The surface that this nanobody covered on its target, the UPF0125 protein SOFFGTOCOR_0301 from Enterobacterales, consisted of an exposed β-strand and the helical segments beside it. Edits were tried in succession, each trial starting from the running best and being compared with it. Nothing was measured: the structures and every effect on binding came from a computer prediction of the interface.

Target sequence: MLYMFNIKIAYAIPEKQFLLTINTAEGSTVKEAIIASGILLLRNEINLNINKVGIYNRLAKLTDILQDGDRVEIYRKLLFTPKDFFLKNLKKIKTMK

Starting nanobody: DVQLVESGGGLVQPGGSLRLSCAASGDISRIVITGWYRQAPGKQRELVATIQSSGSTNYADSVKGRFTISRDNAKNTVYLQMNSLRPEDTAVYYCNALKRQGEYTFYVYWGQGTLVTVSS

Here is the predicted structure of the unmutated complex.
């Protein structure tokens, strides 16, 4: 019998703090929980090859095994400067927050 | 709570078709995204298709042009029409649903899966 863990997936950008609650099987990885949560469909700017992830304010690997009650945080990309926001308003670009 | 029940799996020959159903029951009024995922033996679960409450759809590259996701609101059921099936489509297919709790908070529910086997 597989035990189900209660996991939270969080993603914060200016004025938007996403939090998804999901049940995952014991032994699930960080990556599996992020994919299963659907957050990537809600925020298509998230790219797990670029965005770093963490658990409890520390960096984590996508392959790390979750514990019950873990809160996985997807950190926004640190690719923007004030100049980049100006250029975004002039062109069609994806916002990374 | 939300309950999701998948059905429609089975054995089919390559090139054949199947339609999977994901019936939702319970407190379903705030479901915003329903999706189909699949998991082949020894592999991680992968996204197949999604449909948003708006009607917007998305597909994995491996199934584009062959699979179609749709929704019947009267039956609270989301379908996955699978055409031109290949042996590599063999998997347990799961549906999930994202239910909005607040502006940026969601609960995610999963069904128990239905097996699709594509082989001669």

Residues are numbered sequentially along each chain, without an antibody numbering scheme.

In the starting model, the binder's CDR3 loop ran alongside the target strand, with backbone hydrogen bonds from binder Y104, F106 and V108 to target L19 and T21. Binder I33, L47, T50 and L98 gathered around the target's helical L41 and L42. From the binder's framework, Y37 and N96 hydrogen-bonded to the backbone of target I35 and A36, while W110 lay against target I22 and A36.

Trial 1 changed T to M at position 50 in CDR2, along with T to Y at 105 and Y to H at 107 in CDR3. Predicted binding was far weaker. Binder T50 had rested on target L41, T105 had grazed target L19, and Y107 had lain against target T21. The variant could not be placed reliably, so its own contacts were unknown. Crowding by the longer methionine was one possibility, but no edit could be blamed individually.

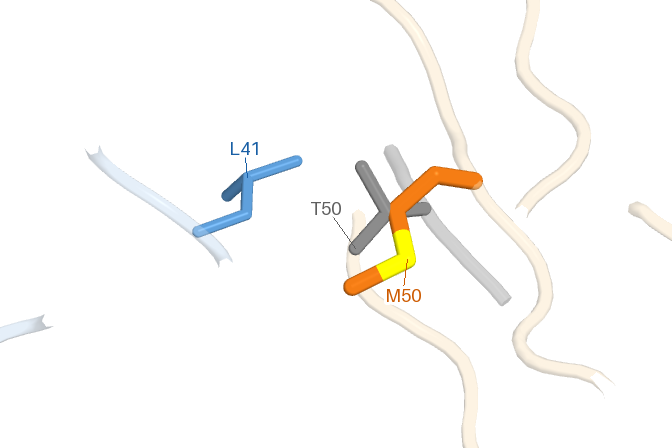
T to M at position 50 beside target L41, with the old side chain in gray, the new one in orange and target residues in blue. Here and below, any dashes link polar atoms that lie close in one sampled model; the text counts only contacts that most of the models share.

Trial 2 combined T to V at position 105, F to W at 106 and Y to E at 107, and it ranked far lower. Binder F106 had sat among target F18, L20 and L42, a hydrophobic patch spanning strand and helix. Tryptophan may have been too large for it, although the neighboring edits could also have explained why no dependable complex emerged.

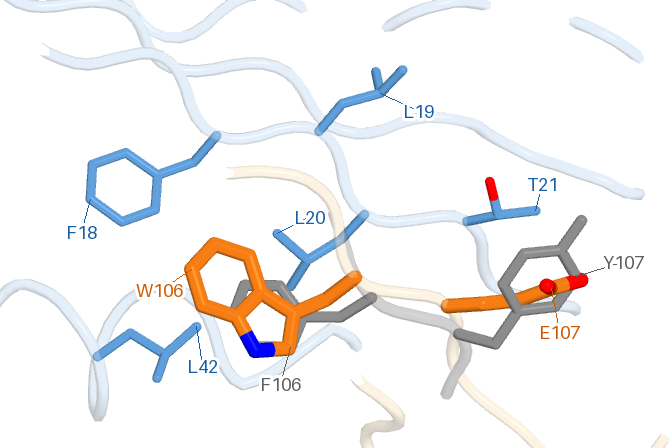
F to W at position 106 and Y to E at 107, with target F18, L19, L20, T21 and L42.

In trial 3, Y to F at position 104, T to S at 105 and F to D at 106 gave much lower predicted affinity. Binder Y104 had covered target K16, Q17 and F18, and phenylalanine kept its ring without the hydroxyl. Aspartate was the more drastic substitution, since burying a charge among nonpolar groups is costly, but the uncertain model could not confirm it as the cause.

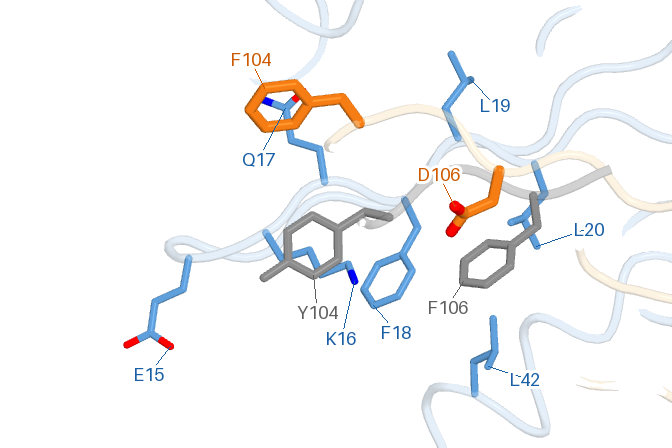
Y to F at position 104 and F to D at 106, near target K16 through L20 and L42.

Trial 4 made N to G at position 58 in CDR2, Y to H at 104 and F to Y at 106. It too ranked far lower. Binder N58 had only brushed target L41. The other edits kept aromatic rings but put polar atoms near target F18 and the leucines, which may have been unfavorable. No clear binding arrangement was found, and the effects could not be separated.

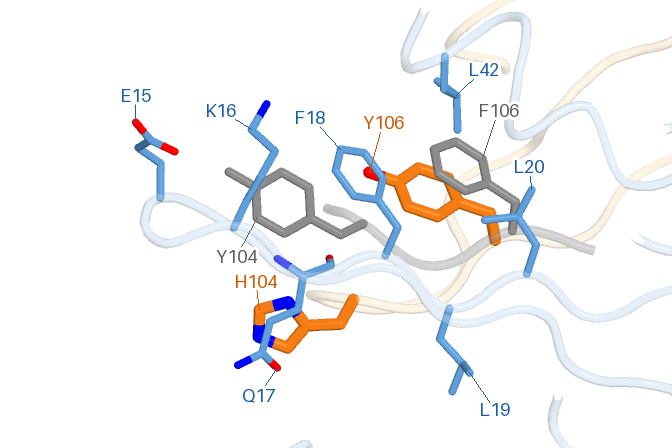
Y to H at position 104 and F to Y at 106, with target K16 through L20 and L42.

Trial 5 was a single edit, Y to T at position 107, and predicted binding was weaker. The tyrosine had lain against target T21, and the variant's placement became uncertain. Threonine generally suits β-strands, so the likelier problem was that its short side chain covered less of the neighboring target strand.

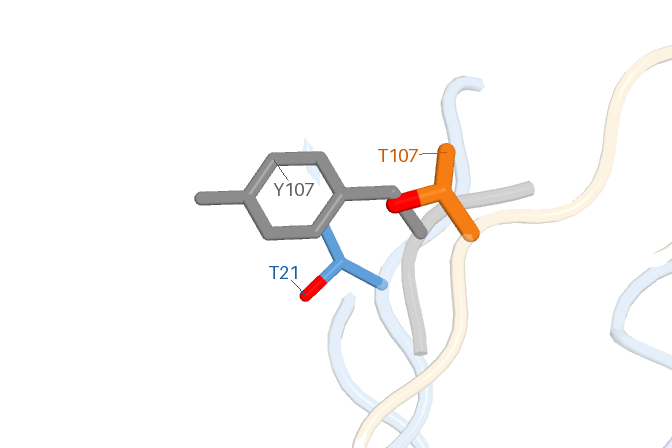
Y to T at position 107, next to target T21.

With I to Y at position 33 in CDR1, trial 6 ranked about the same. Isoleucine had touched target L41 and L42, whereas tyrosine touched only L42. Elsewhere, binder Q44 gained contact with target K31, binder N96 lost its hydrogen bond to target A36, and binder L98 left target G38. The ring appeared to be accommodated through small rearrangements with no net benefit, and the starting design remained the running best.

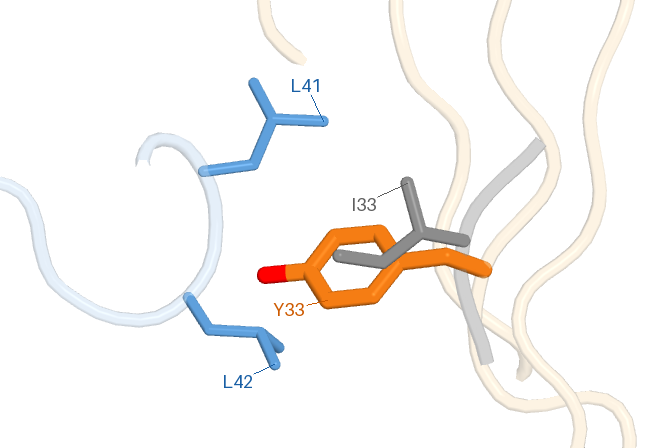
I to Y at position 33, beside target L41 and L42.

Trial 7 changed Q to R at position 52 in CDR2, and predicted affinity was far higher. Glutamine had made no consistent contact, but arginine hydrogen-bonded to the backbone of target L41. Its length and its guanidinium group, a good donor to carbonyl oxygens, probably let it reach a partner that glutamine could not hold. Binder I33 lost contact with target L42, evidently at little cost. This design became the running best.

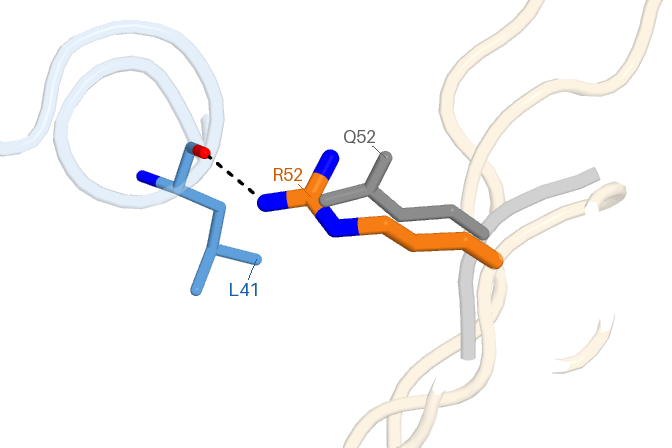
Q to R at position 52, with target L41.

Trial 8, T to V at position 50, left predicted binding essentially unchanged. Valine has nearly the shape of threonine and rested on target L41 in the same way, while binder I33 regained contact with target L42. The threonine hydroxyl therefore seemed to contribute little. The edit was not kept.

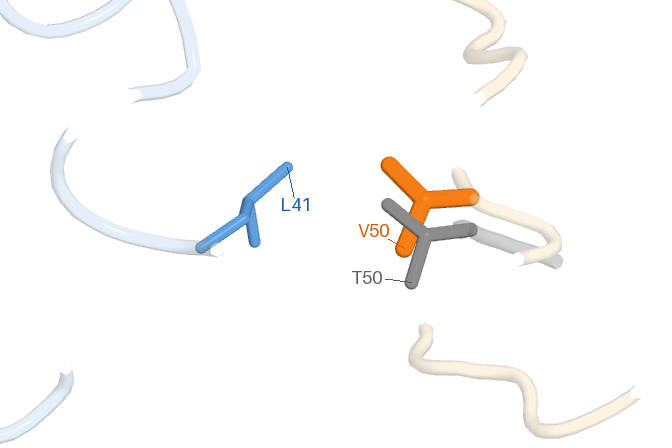
T to V at position 50, beside target L41.

F to I at position 106, the only edit in trial 9, ranked far lower. Phenylalanine had contacted target F18, L20 and L42 while its backbone paired with target L19 and T21. With isoleucine, the binder had no well-defined position. Hydrophobicity alone was apparently insufficient, perhaps because a shorter, branched side chain could not span the patch as a flat ring did.

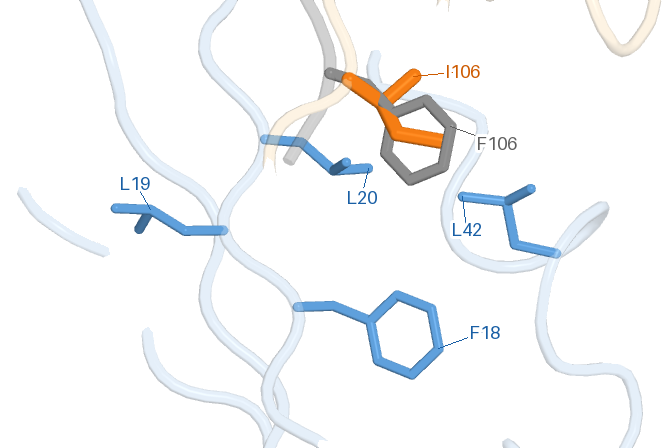
F to I at position 106, among target F18, L19, L20 and L42.

Trial 10 brought together I to T at position 33, Y to R at 104 and Y to S at 107. Predicted binding was much weaker. The original residues had covered target L41, K16 and F18, and T21, respectively. The edits removed nonpolar surface and may have put a positive charge near target K16, but without a trustworthy model these remained possibilities.

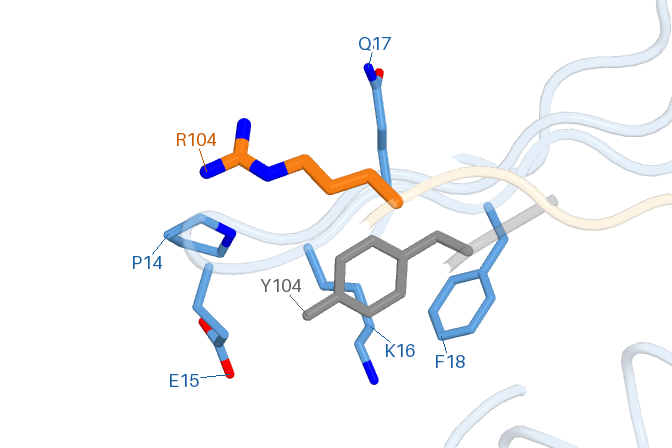
Y to R at position 104, with target P14 through F18.

In trial 11, the CDR3 edits L to M at position 98, Y to F at 104 and F to L at 106 lowered predicted affinity sharply. Binder L98 had fitted against target G38 and L42, and the two aromatic residues had shared target F18. All the replacements were hydrophobic, yet the complex could not be modelled with confidence. This suggested that shape, or the tyrosine hydroxyl, mattered as well.

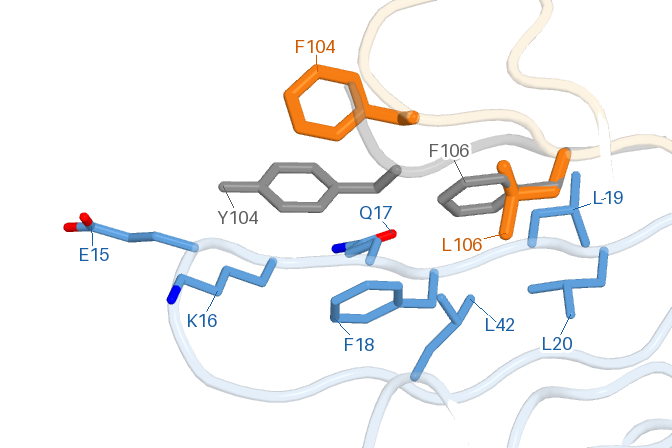
Y to F at position 104 and F to L at 106, with the variant laid onto the earlier design's pose near target K16 through L20 and L42.

Trial 12 changed I to T at position 33, L to F at 98 and T to G at 105, and ranked far below the running best. Threonine offered less nonpolar surface to target L41, phenylalanine needed more room near target G38 and L42, and glycine could have loosened the CDR3 strand. Any of these might have accounted for the loss of a settled binding position.

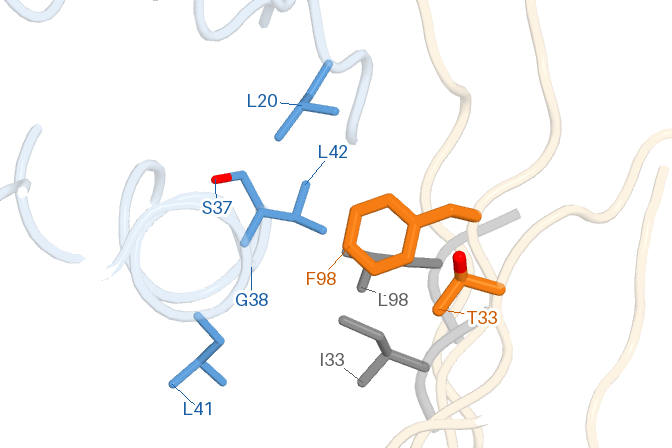
L to F at position 98 and I to T at 33, with target L20, S37, G38, L41 and L42.

Trial 13 made V to A at position 108 in CDR3, and it ranked higher. Alanine kept the backbone hydrogen bond to target T21 and the contact with target S37, but no longer touched target I22. Meanwhile, binder Y107 gained a hydrogen bond to target N23. The smaller side chain may have let this end of the loop settle more comfortably against the strand. The edit joined R52 in the running best.

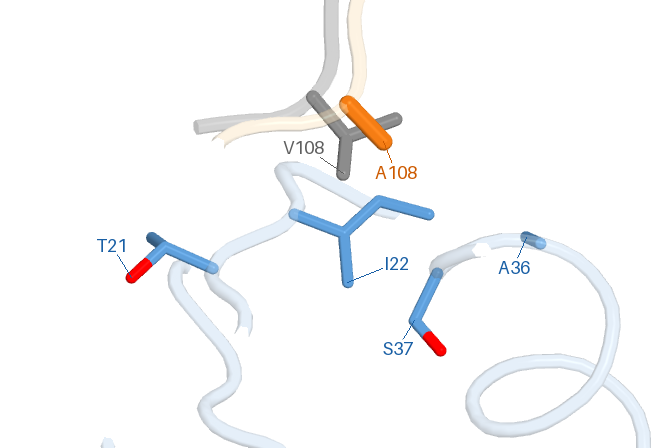
V to A at position 108, with target T21, I22, A36 and S37.

Trial 14 applied Y to T at position 107 to this design, and predicted binding was far weaker. The tyrosine had by then been both lying on target T21 and hydrogen-bonding to target N23. As in trial 5, threonine left the binder's placement in doubt, consistent with a need for greater reach here.

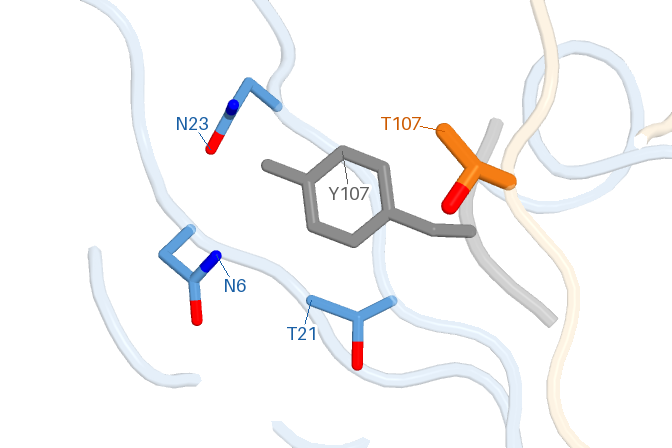
Y to T at position 107, near target N6, T21 and N23.

For trial 15, Y to S at position 104 alone, predicted affinity was far lower. Serine could in principle have kept the backbone hydrogen bond to target L19, but it had no ring to lay against target K16 and F18. No convincing complex was obtained, suggesting that side-chain packing helped hold this end of the strand pairing.

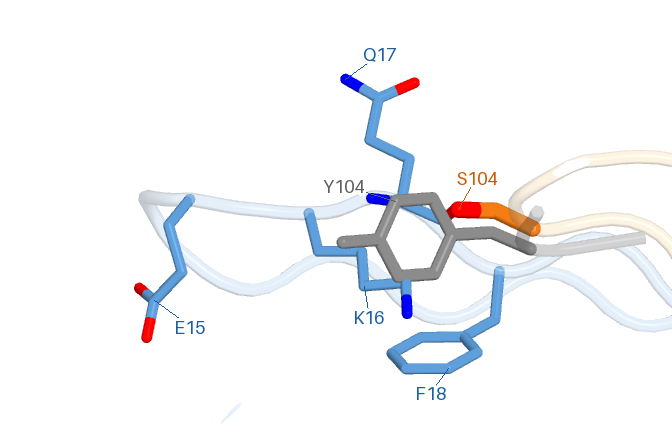
Y to S at position 104, with target E15 through F18.

Trial 16 combined N to K at position 58, T to E at 105 and Y to R at 107. Predicted binding was stronger. Position 58 made no lasting contact before or after, and binder E105 only skimmed target L19, as threonine had. Binder R107 still lay against target T21, plausibly through its long aliphatic stem, but the hydrogen bond to target N23 was gone. These contacts did not explain the gain, and no single edit could be credited. All three were carried into the running best.

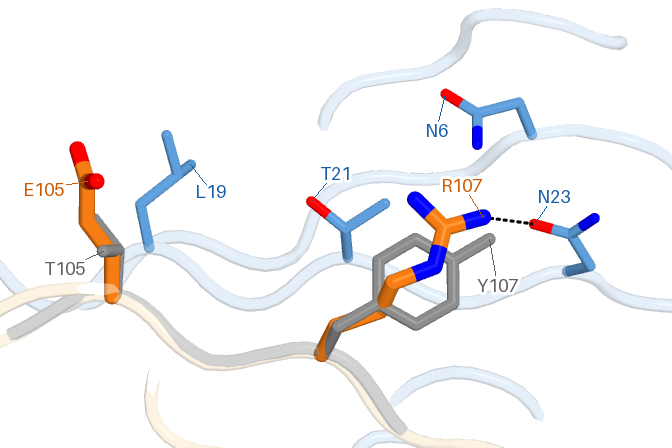
Y to R at position 107 and T to E at 105, with target N6, L19, T21 and N23.

Trial 17 changed Y to L at position 104, F to L at 106 and R to E at 107, and it ranked much lower. It removed both rings from around target F18 and reversed the charge beside target T21. The new contacts could not be read reliably, although losing the rings fitted the results of trials 9 and 15.

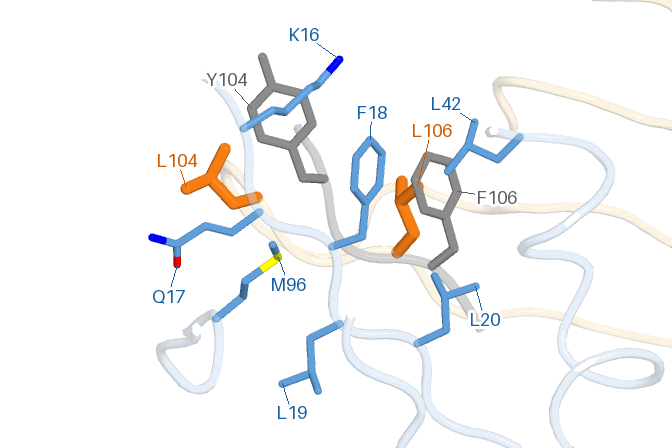
Y to L at position 104 and F to L at 106, near target K16 through L20, L42 and M96.

Trial 18 isolated F to L at position 106, and predicted binding was again far weaker. Like isoleucine, leucine yielded no reliable complex, presumably because it filled the space among target F18, L20 and L42 less well. This edit alone could thus have been enough for the drops in trials 11 and 17, leaving their other edits unresolved.

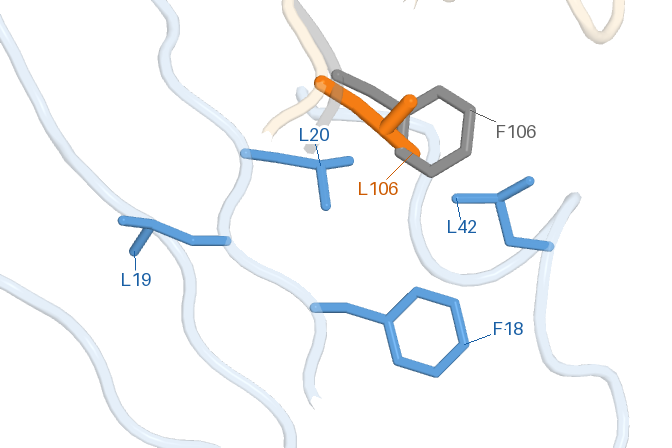
F to L at position 106, with target F18, L19, L20 and L42.

The best design overall came from trial 16. It carried Q to R at position 52, N to K at 58, T to E at 105, Y to R at 107 and V to A at 108. It ranked far higher than the start, and its interface was predicted with confidence.

Final nanobody: DVQLVESGGGLVQPGGSLRLSCAASGDISRIVITGWYRQAPGKQRELVATIRSSGSTKYADSVKGRFTISRDNAKNTVYLQMNSLRPEDTAVYYCNALKRQGEYEFRAYWGQGTLVTVSS

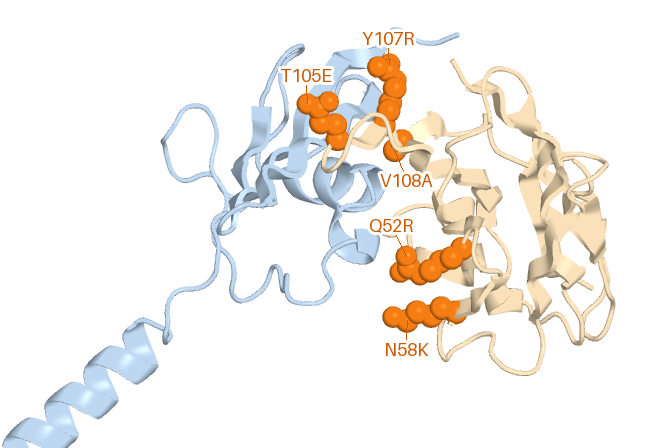
The whole final complex, with the target in pale blue, the binder in pale orange and the side chains that differ from the start as orange spheres.

The predictions favored a binder whose CDR3 paired, backbone to backbone, with target L19 and T21. They favored phenylalanine at binder position 106, among target F18, L20 and L42, and tyrosine at 104, against target K16 and F18. Every variant that replaced either ranked far lower, though only leucine and isoleucine at 106 and serine at 104 were tested alone. Position 107 did best with a long side chain over target T21, either tyrosine or arginine, and position 108 preferred alanine to valine.

On the helical side, the predictions favored arginine at binder position 52, reaching the backbone of target L41. Position 50 accepted threonine or valine, and 33 accepted isoleucine or tyrosine. Binder L98 stayed against target G38 and L42, while framework Q44 and W110 hydrogen-bonded to target K31 and the backbone of A36. The peripheral positions 58 and 105 could carry charge. The clearest things to avoid, for predicted affinity, were aliphatic replacements for the ring at 106 and short polar side chains at 104 or 107.